# Tuning an antibody Fv against a DUF3540 domain-containing protein

The target is a DUF3540 domain-containing protein from Myxococcota, and the sequence used here may be just one domain of it.

Target sequence: MSDSSASSEGARGAHLAWAKGGTAELVSLADDAIVLRSTTPAPPGARLEATFEGRAVKIKSHGTHKEADGSFTLKGRLVDANRELRDALARVAQGVG

The site combines a proline-rich loop (target Pro41, Ala42, Pro43 and Pro44) with strands carrying Gly45, Ala46, Arg47, Lys60, His62, Lys66, Phe72 and Arg77. The binder is an antibody Fv, which serves as the first lead.

Starting Fv: VH: QVQLQESGPGLVAPSQSLSITCTVSGFSLTSYDINWVRQPPGKGLEWLGMIWDEGGTDYNSALKSRLSISKDNSKSQVFLKMNSLHTDDTARYYCARDDGDDRDYWGQGTTVTVSS VL: DIVLTQSPASLSASVGETVTITCRASGNIYGLLAWYQQKQGKSPQLLVYYTNKLADGVPSRFSGSGSGTQYSLKINSLQPDDFGSYYCQHSHSFPWTFGGGTKLEIK

The two are predicted to dock like this:
């Protein structure tokens, strides 16, 4: 994280930064089943790429549902995640609660 | 080179079941989702459902009670089964690869006629 | 289910003309719309995905646009090879529905 100010879109409560733009907050993780609150929609089947704490994250979308506040709840599956990435995501998911 | 080819029964009687096999080459079924789409003669396209790379399925809600999609990854085959056929099920049936963004490769399709 | 309404159902145009086909969704699909071309006797082929992204090998005279519930496919400088049927499809939520199609005939 090269910017400690509040101006970084990836730093203010966001856990993931999408490669194609936008951010997401982790809601839950159980095994590979991941739930996110995203600024952008994604169709079922989409192969999504993001960064989490400097780590590459790949997610297969199972679709999004638009929320009243304009954000999207995205359900998906982690793809090819190593143990270090899984542990890092799990730590954040436990804190979100 | 990516290829998909459908093989089906041609002619089937009403109330019977339809089975179509989609054989793929040039890619692995563990890496791509496969869609099924049909087209009645002279009419438009209708999405039937899909099987995900990991084996899950999703179906057109109007047809869900009659459809089953399965696959054999080791044989590179995807199977469509439709029960309780009606003459309205007469169509050309396609399988199509999904690259995550859309359906990028389609088979030639196979025509199934439901007639007594 | 999201219903896609295409218009026109058919049209005729001369080589060199510009045509526009529209696709209206019954609910917001957030730009998750594709266009397919189907030449007579052939399988559908992807032209455009995510509203305005051209599939590999598609000539730049094809372009897509739209947002929300209103989408269009534009074909500039119509060529003889462009005749056939065109279908939109959304991928926002299941079931993935197609529009009714537009048959394009070249004079």
């Amino acid at each position: 994280m090269s910017d400690s100010s509040a101006s970084s879109e990836g730093a203010r409560g966001a856990h993931l930064a999408w490669a194609k733009g936008g951010t997401a907050e982790l809601v839950s993780l159980a095994d590979d089943a991941i739930v996110l609150r995203s600024t952008t929609p994604a169709p079922p089947g989409a192969r999504l790429e993001a960064t989490f704490e400097g780590r590459a994250v790949k997610i297969k979308s199972h679709g999004t549902h638009k929320e009243a506040d304009g954000s999207f709840t995205l359900k998906g599956r982690l793809v090819d995640a190593n143990r270090e990435l899984r542990d890092a995501l799990a730590r954040v998911a436990q804190g979100v609660g | 080179q990516v290829q998909l080819q459908e093989s089906g029964p041609g002619l089937v009687a009403p109330s019977q079941s339809l089975s179509i096999t989609c054989t793929v080459s040039g890619f692995s079924l563990t890496s791509y989702d496969i869609n099924w789409v049909r087209q009645p003669p002279g009419k438009g396209l209708e999405w039937l459902g899909m099987i995900w790379d990991e084996g899950g399925t999703d179906y057109n809600s109007a047809l869900k009670s009659r459809l089953s999609i399965s696959k054999d990854n080791s044989k590179s085959q995807v199977f469509l089964k439709m029960n309780s056929l009606h003459t309205d099920d007469t169509a050309r049936y396609y399988c199509a690869r999904d690259d995550g963004d859309d359906r990028d490769y389609w088979g030639q399709g196979t025509t199934v006629t439901v007639s007594s | 289910d999201i219903v896609l309404t295409q218009s026109p159902a058919s049209l005729s145009a001369s080589v060199g003309e510009t045509v526009t086909i529209t696709c209206r969704a019954s609910g917001n699909i957030y730009g998750l719309l594709a266009w397919y071309q189907q030449k007579q006797g052939k399988s559908p082929q992807l032209l455009v995905y995510y509203t305005n992204k051209l599939a590999d090998g598609v000539p730049s005279r094809f372009s897509g646009s739209g947002s929300g519930t209103q989408y269009s496919l534009k074909i500039n400088s119509l060529q003889p090879d462009d005749f056939g049927s065109y279908y939109c499809q959304h991928s926002h939520s299941f079931p993935w529905t197609f529009g009714g199609g537009t048959k394009l005939e070249i004079k």

Heavy- and light-chain residues carry the prefixes H: and L:, and unprefixed residues belong to the target. Numbering is sequential along each chain, not an antibody scheme. All structures and binding changes here are computed, and none has been checked by measurement.

## H:p.Asp53Ile and H:p.Gly100Ser

With H:p.Asp53Ile and H:p.Gly100Ser, the mutant comes out far behind the starting Fv in the prediction.

In the current lead, H:Asp53 in CDR-H2 forms salt bridges with target Lys60 and Arg77, while H:Gly100 in CDR-H3 makes a backbone-to-backbone hydrogen bond with Ala46. Isoleucine cannot pair with a charge, and serine may crowd a close backbone approach. Either could matter, but the mutant has no reliable pose to inspect.

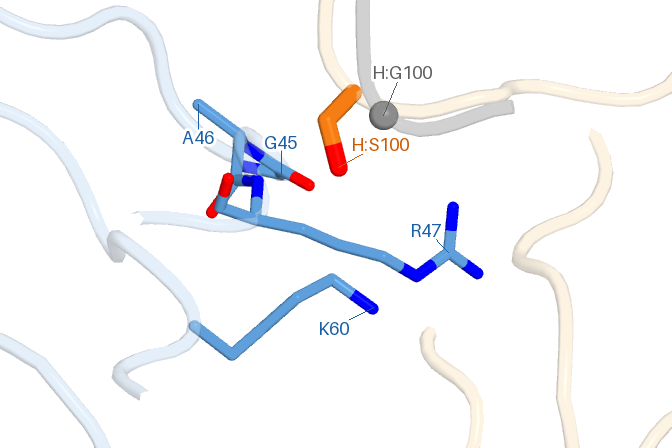
H:p.Gly100Ser laid onto the earlier pose near target Gly45, Ala46, Arg47 and Lys60, with the old residue gray, the new one orange and the target blue. The close-ups each come from a single predicted structure, whose polar contacts are dashed; the text follows the consensus of the predictions, so the two can differ.

## H:p.Trp52Val and L:p.Tyr30Trp

Combining H:p.Trp52Val with L:p.Tyr30Trp gives a large predicted loss.

H:Trp52 in CDR-H2 lies against target Pro44, Gly45, Lys60 and His62, a span valine is too small to cover. L:Tyr30 in CDR-L1 rests on Pro41, Lys66 and Phe72, where tryptophan might be too bulky. The new pose is uncertain, and the two effects cannot be separated.

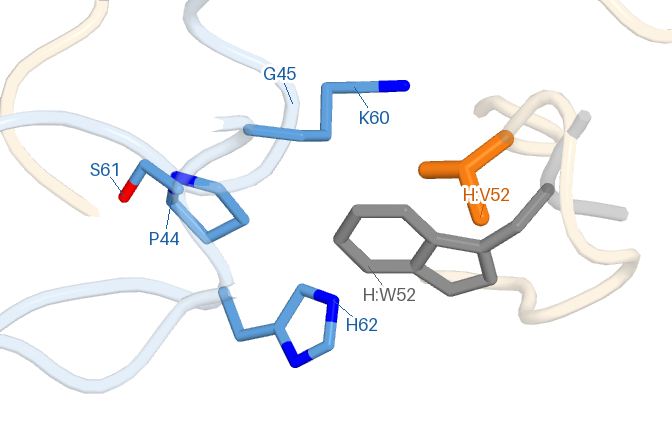
H:p.Trp52Val beside target Pro44, Gly45, Lys60, Ser61 and His62.

## H:p.Ser31Asp and L:p.Tyr50Phe

The mutant carrying H:p.Ser31Asp and L:p.Tyr50Phe ranks far worse than the current lead.

H:Ser31 in CDR-H1 has a backbone hydrogen bond to target Arg47, and aspartate preserves it. L:Tyr50 in CDR-L2 sits against Pro43, but phenylalanine makes no lasting target contact. The missing hydroxyl may help position the ring, though this pair cannot establish that.

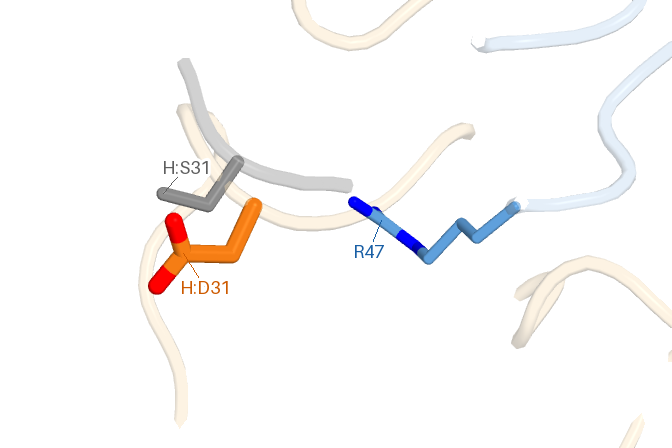
H:p.Ser31Asp next to target Arg47.

## H:p.Asp99Asn and L:p.Leu32Arg

Together, H:p.Asp99Asn and L:p.Leu32Arg are predicted to impair binding severely.

H:Asp99 in CDR-H3 only grazes target Arg47, while L:Leu32 in CDR-L1 gives Pro43 a nonpolar partner. Both changes make the binder more positive opposite a site rich in lysine and arginine, and one puts a charge against a proline ring. With no dependable pose, these remain possible explanations.

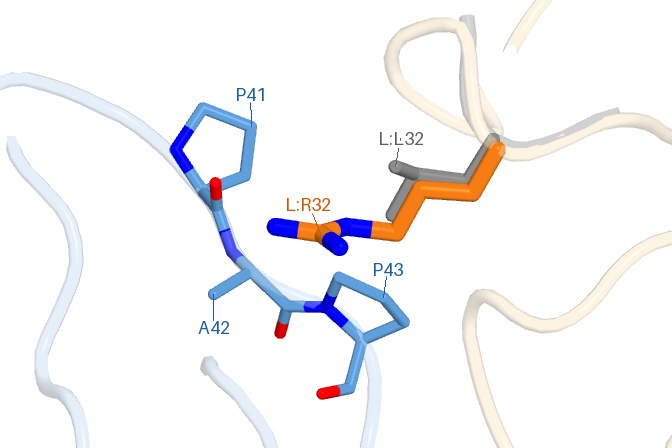
L:p.Leu32Arg laid onto the earlier pose, with target Pro41, Ala42 and Pro43.

## H:p.Ser31Asp and H:p.Glu54Ile

Pairing H:p.Ser31Asp with H:p.Glu54Ile gives a predicted gain, and this mutant becomes the current lead.

H:Asp31 retains the backbone bond to target Arg47 and adds negative charge nearby. In CDR-H2, H:Glu54 leans on Arg77 without a salt bridge, and isoleucine keeps that contact, plausibly suiting the hydrocarbon part of the arginine. The H:Asp53 bridge to Lys60 and the H:Gly100 bond to Ala46 both disappear, so the contacts do not readily explain the gain.

Neither change can claim sole credit. Still, H:Asp31 is tolerated here, which points suspicion at L:p.Tyr50Phe in the earlier pair.

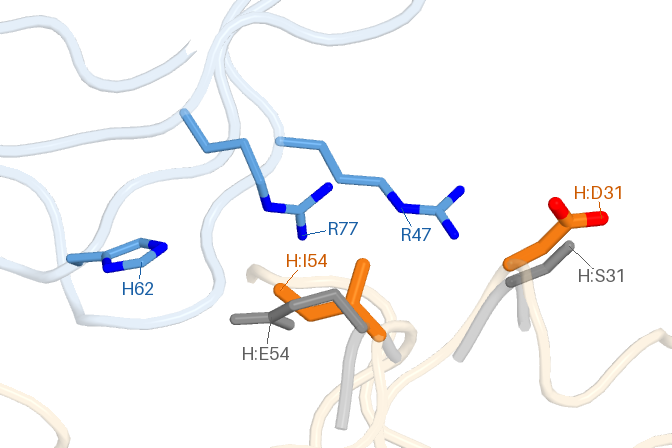
H:p.Glu54Ile and H:p.Ser31Asp with target Arg47, His62 and Arg77.

## L:p.Trp96Phe

With L:p.Trp96Phe alone, predicted binding is essentially unchanged.

L:Trp96 in CDR-L3 contacts target Pro44, and so does phenylalanine, suggesting that the smaller ring is enough. The H:Gly100 bond to Ala46 returns without a clear benefit. The current lead keeps tryptophan.

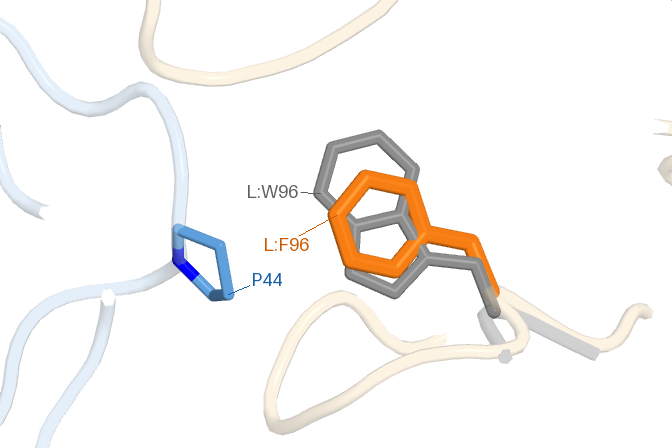
L:p.Trp96Phe beside target Pro44.

## H:p.Trp52Tyr

The single change H:p.Trp52Tyr puts the mutant far behind in the prediction.

Tryptophan's contacts with target Pro44, Gly45, Lys60 and His62 give way to a pose too uncertain to interpret. Because nothing else changes, the loss belongs to this position. Aromatic character is apparently not enough, and the broad indole probably bridges loop and strand in a way that one ring cannot.

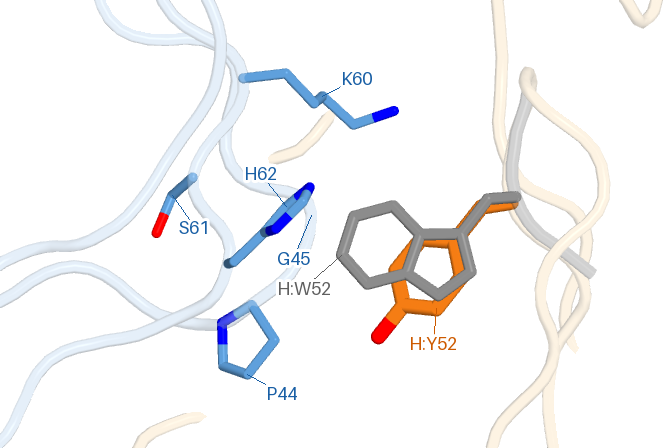
H:p.Trp52Tyr with target Pro44, Gly45, Lys60, Ser61 and His62.

## L:p.Ser91Leu

L:p.Ser91Leu is predicted to improve binding and is carried into the current lead.

This CDR-L3 position only brushes target Pro43 and Pro44, whether it holds serine or leucine. A larger nonpolar side chain could fill space beside the prolines or support neighboring binder residues. The gain belongs to this change, although the contacts do not show why.

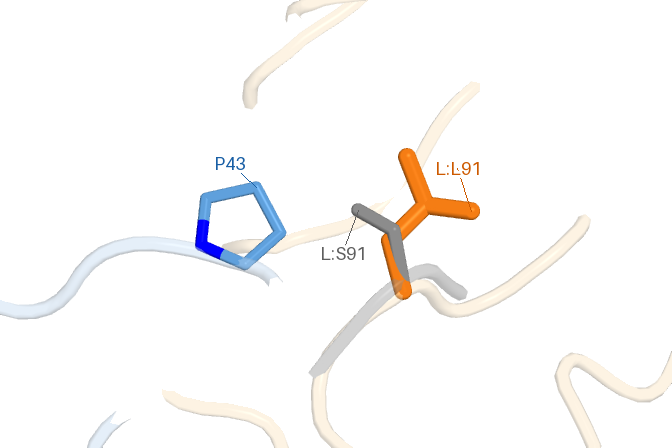
L:p.Ser91Leu near target Pro43.

## H:p.Tyr32Arg and H:p.Asp33Ile

Predicted binding is sharply reduced by H:p.Tyr32Arg with H:p.Asp33Ile, both in CDR-H1.

H:Tyr32 rests against target Arg47. Arginine keeps that contact but brings two positive charges close together. H:Asp33 forms a salt bridge with Lys60, whereas isoleucine merely lies against Gly45. The H:Asp31 bond to Arg47 and the L:Tyr30 contact with Pro41 also vanish. Repulsion and the lost charge pair probably contribute, in unknown proportions.

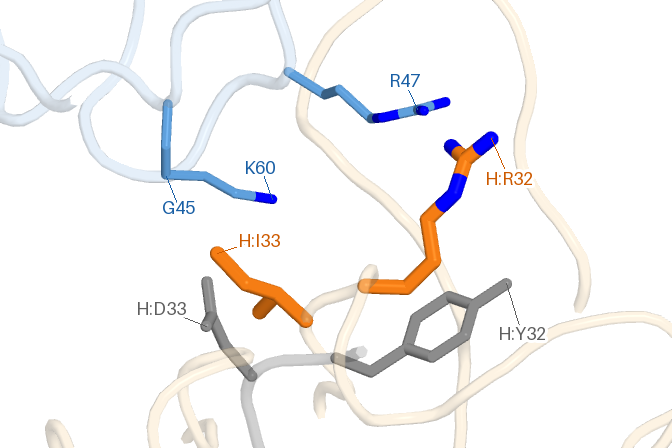
H:p.Asp33Ile and H:p.Tyr32Arg with target Gly45, Arg47 and Lys60.

## H:p.Asp99Glu and L:p.Phe94Leu

H:p.Asp99Glu plus L:p.Phe94Leu ranks about level with the current lead, which stays in place.

Glutamate gives up the faint contact with target Arg47, and leucine in CDR-L3 loses phenylalanine's contact with Pro44. Elsewhere, H:Asp53 regains its bridge to Lys60 and H:Asp31 gains a backbone bond to Arg77. Meanwhile, H:Trp52 leaves Gly45 and Lys60, and H:Ile54 leaves Arg77. These shifts may roughly cancel.

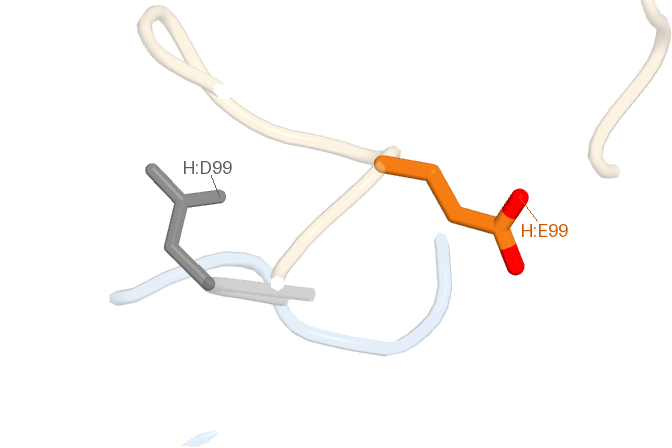
H:p.Asp99Glu with the old binder laid onto the new pose, and no target residue close enough to draw.

## H:p.Trp52Phe and L:p.Tyr50Leu

A large predicted loss follows from H:p.Trp52Phe with L:p.Tyr50Leu.

Phenylalanine offers less surface to the target patch around Pro44 and His62, and leucine removes the ring beside Pro43. No trustworthy pose emerges. The result fits a need for tryptophan, but the light-chain change could also contribute.

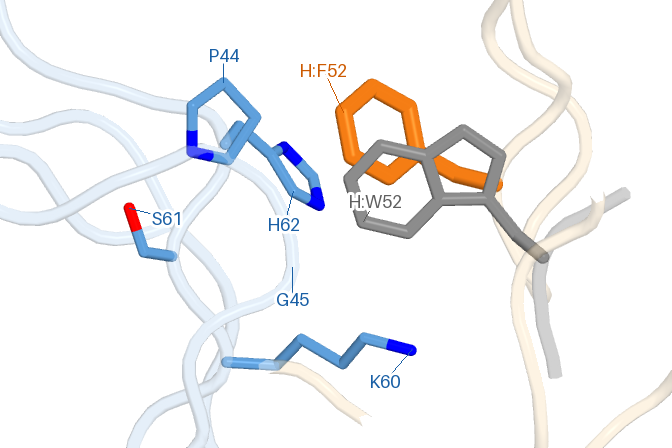
H:p.Trp52Phe with target Pro44, Gly45, Lys60, Ser61 and His62.

## L:p.Ile29Val and L:p.Trp96Phe

The combination of L:p.Ile29Val and L:p.Trp96Phe comes out ahead in the prediction and becomes the current lead.

Neither isoleucine nor valine at this CDR-L1 position has a stable target contact, and L:Phe96 meets target Pro44 just as tryptophan does. L:p.Trp96Phe was neutral alone, but that was before L:Leu91 arrived. Valine might subtly reshape its loop, or the smaller ring might fit better with leucine nearby. The contacts cannot decide between these ideas.

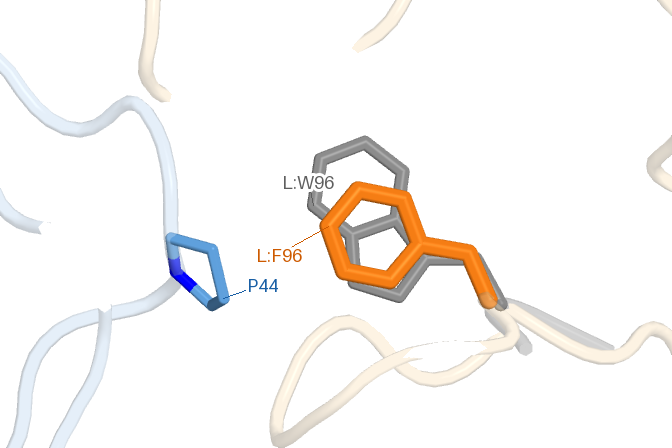
L:p.Trp96Phe next to target Pro44.

## H:p.Asp98Asn and H:p.Asp104Ala

H:p.Asp98Asn and H:p.Asp104Ala leave predicted binding about the same, so neither is kept.

Neither CDR-H3 position engages the target consistently, before or after. The H:Gly100 bond to target Ala46 drops out at no evident cost. Removing these two negative charges seems harmless, probably because neither is paired with the target.

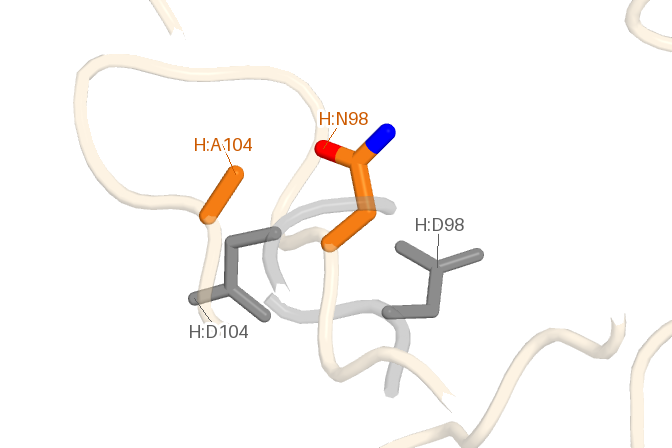
H:p.Asp98Asn and H:p.Asp104Ala, with no target residue close enough to draw.

## L:p.Thr51Ala and L:p.Ser93Arg

The mutant with L:p.Thr51Ala and L:p.Ser93Arg ties with the current lead in the prediction and does not replace it.

The CDR-L2 position stays clear of the target, while serine and arginine in CDR-L3 both just skim Pro44. Added positive charge appears tolerable at this edge of the interface.

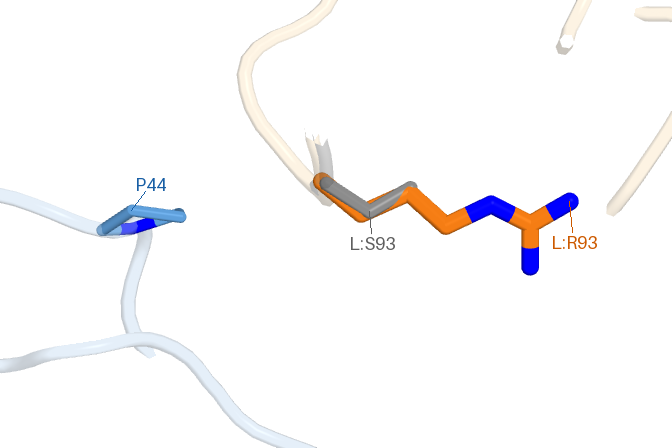
L:p.Ser93Arg near target Pro44.

## H:p.Asp104Ala and L:p.Thr51Ala

Bringing H:p.Asp104Ala and L:p.Thr51Ala together makes little predicted difference, and the current lead stands.

Neither position has a regular target partner with either side chain. The H:Gly100 bond to target Ala46 again disappears, suggesting that it is dispensable.

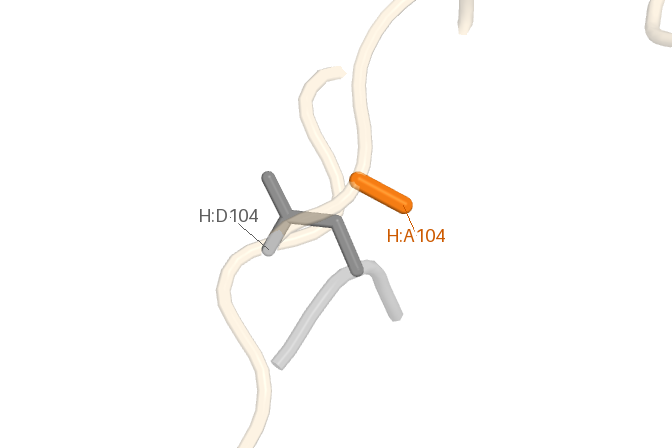
H:p.Asp104Ala, with no target residue close enough to draw.

## L:p.Asn52Ser

L:p.Asn52Ser is neutral in the prediction and is not carried forward.

This swaps one small polar residue for another in CDR-L2, and neither makes lasting contact with the target.

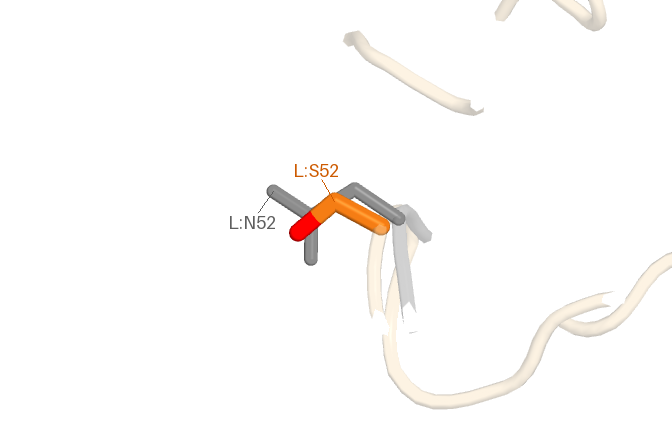
L:p.Asn52Ser, with no target residue close enough to draw.

## The resulting Fv

The best design carries H:p.Ser31Asp, H:p.Glu54Ile, L:p.Ile29Val, L:p.Ser91Leu and L:p.Trp96Phe. It ranks far better than the start, with a confidently predicted interface in which L:Leu91 now sits against target Pro43.

Final Fv: VH: QVQLQESGPGLVAPSQSLSITCTVSGFSLTDYDINWVRQPPGKGLEWLGMIWDIGGTDYNSALKSRLSISKDNSKSQVFLKMNSLHTDDTARYYCARDDGDDRDYWGQGTTVTVSS VL: DIVLTQSPASLSASVGETVTITCRASGNVYGLLAWYQQKQGKSPQLLVYYTNKLADGVPSRFSGSGSGTQYSLKINSLQPDDFGSYYCQHLHSFPFTFGGGTKLEIK

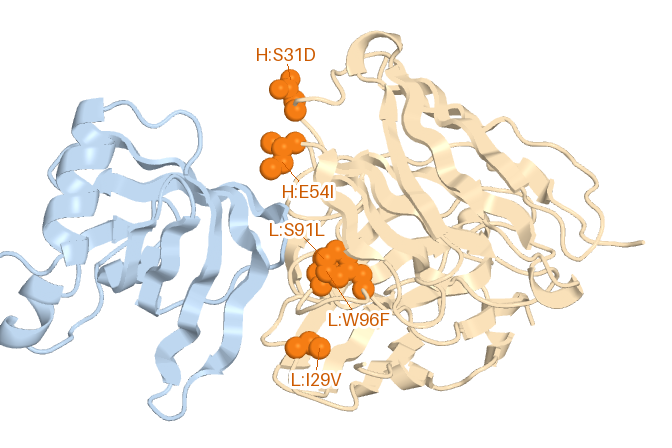
The final complex, with the target pale blue, the binder pale orange and the changed side chains as orange spheres.

## What this target wants

The predictions favor tryptophan at H:52, spanning target Pro44, Gly45, Lys60 and His62. Around the prolines they favor aromatic and nonpolar surfaces: L:Tyr30, L:Leu32, L:Tyr50, L:Leu91 and a ring at L:96. L:Phe94 also contributes a contact but looks more replaceable.

On the basic strands, the favored arrangement pairs H:Asp33 with target Lys60 and H:Asp53 with Arg77. H:Ile54 lies along Arg77, H:Asp31 and H:Tyr32 meet Arg47, and H:Gly100 approaches Ala46.

The predictions argue against shrinking H:Trp52. More tentatively, since the evidence comes from paired changes, they also disfavor replacing L:Tyr50, swapping the salt-bridging aspartates for hydrophobic residues, and placing arginine at H:32 or L:32.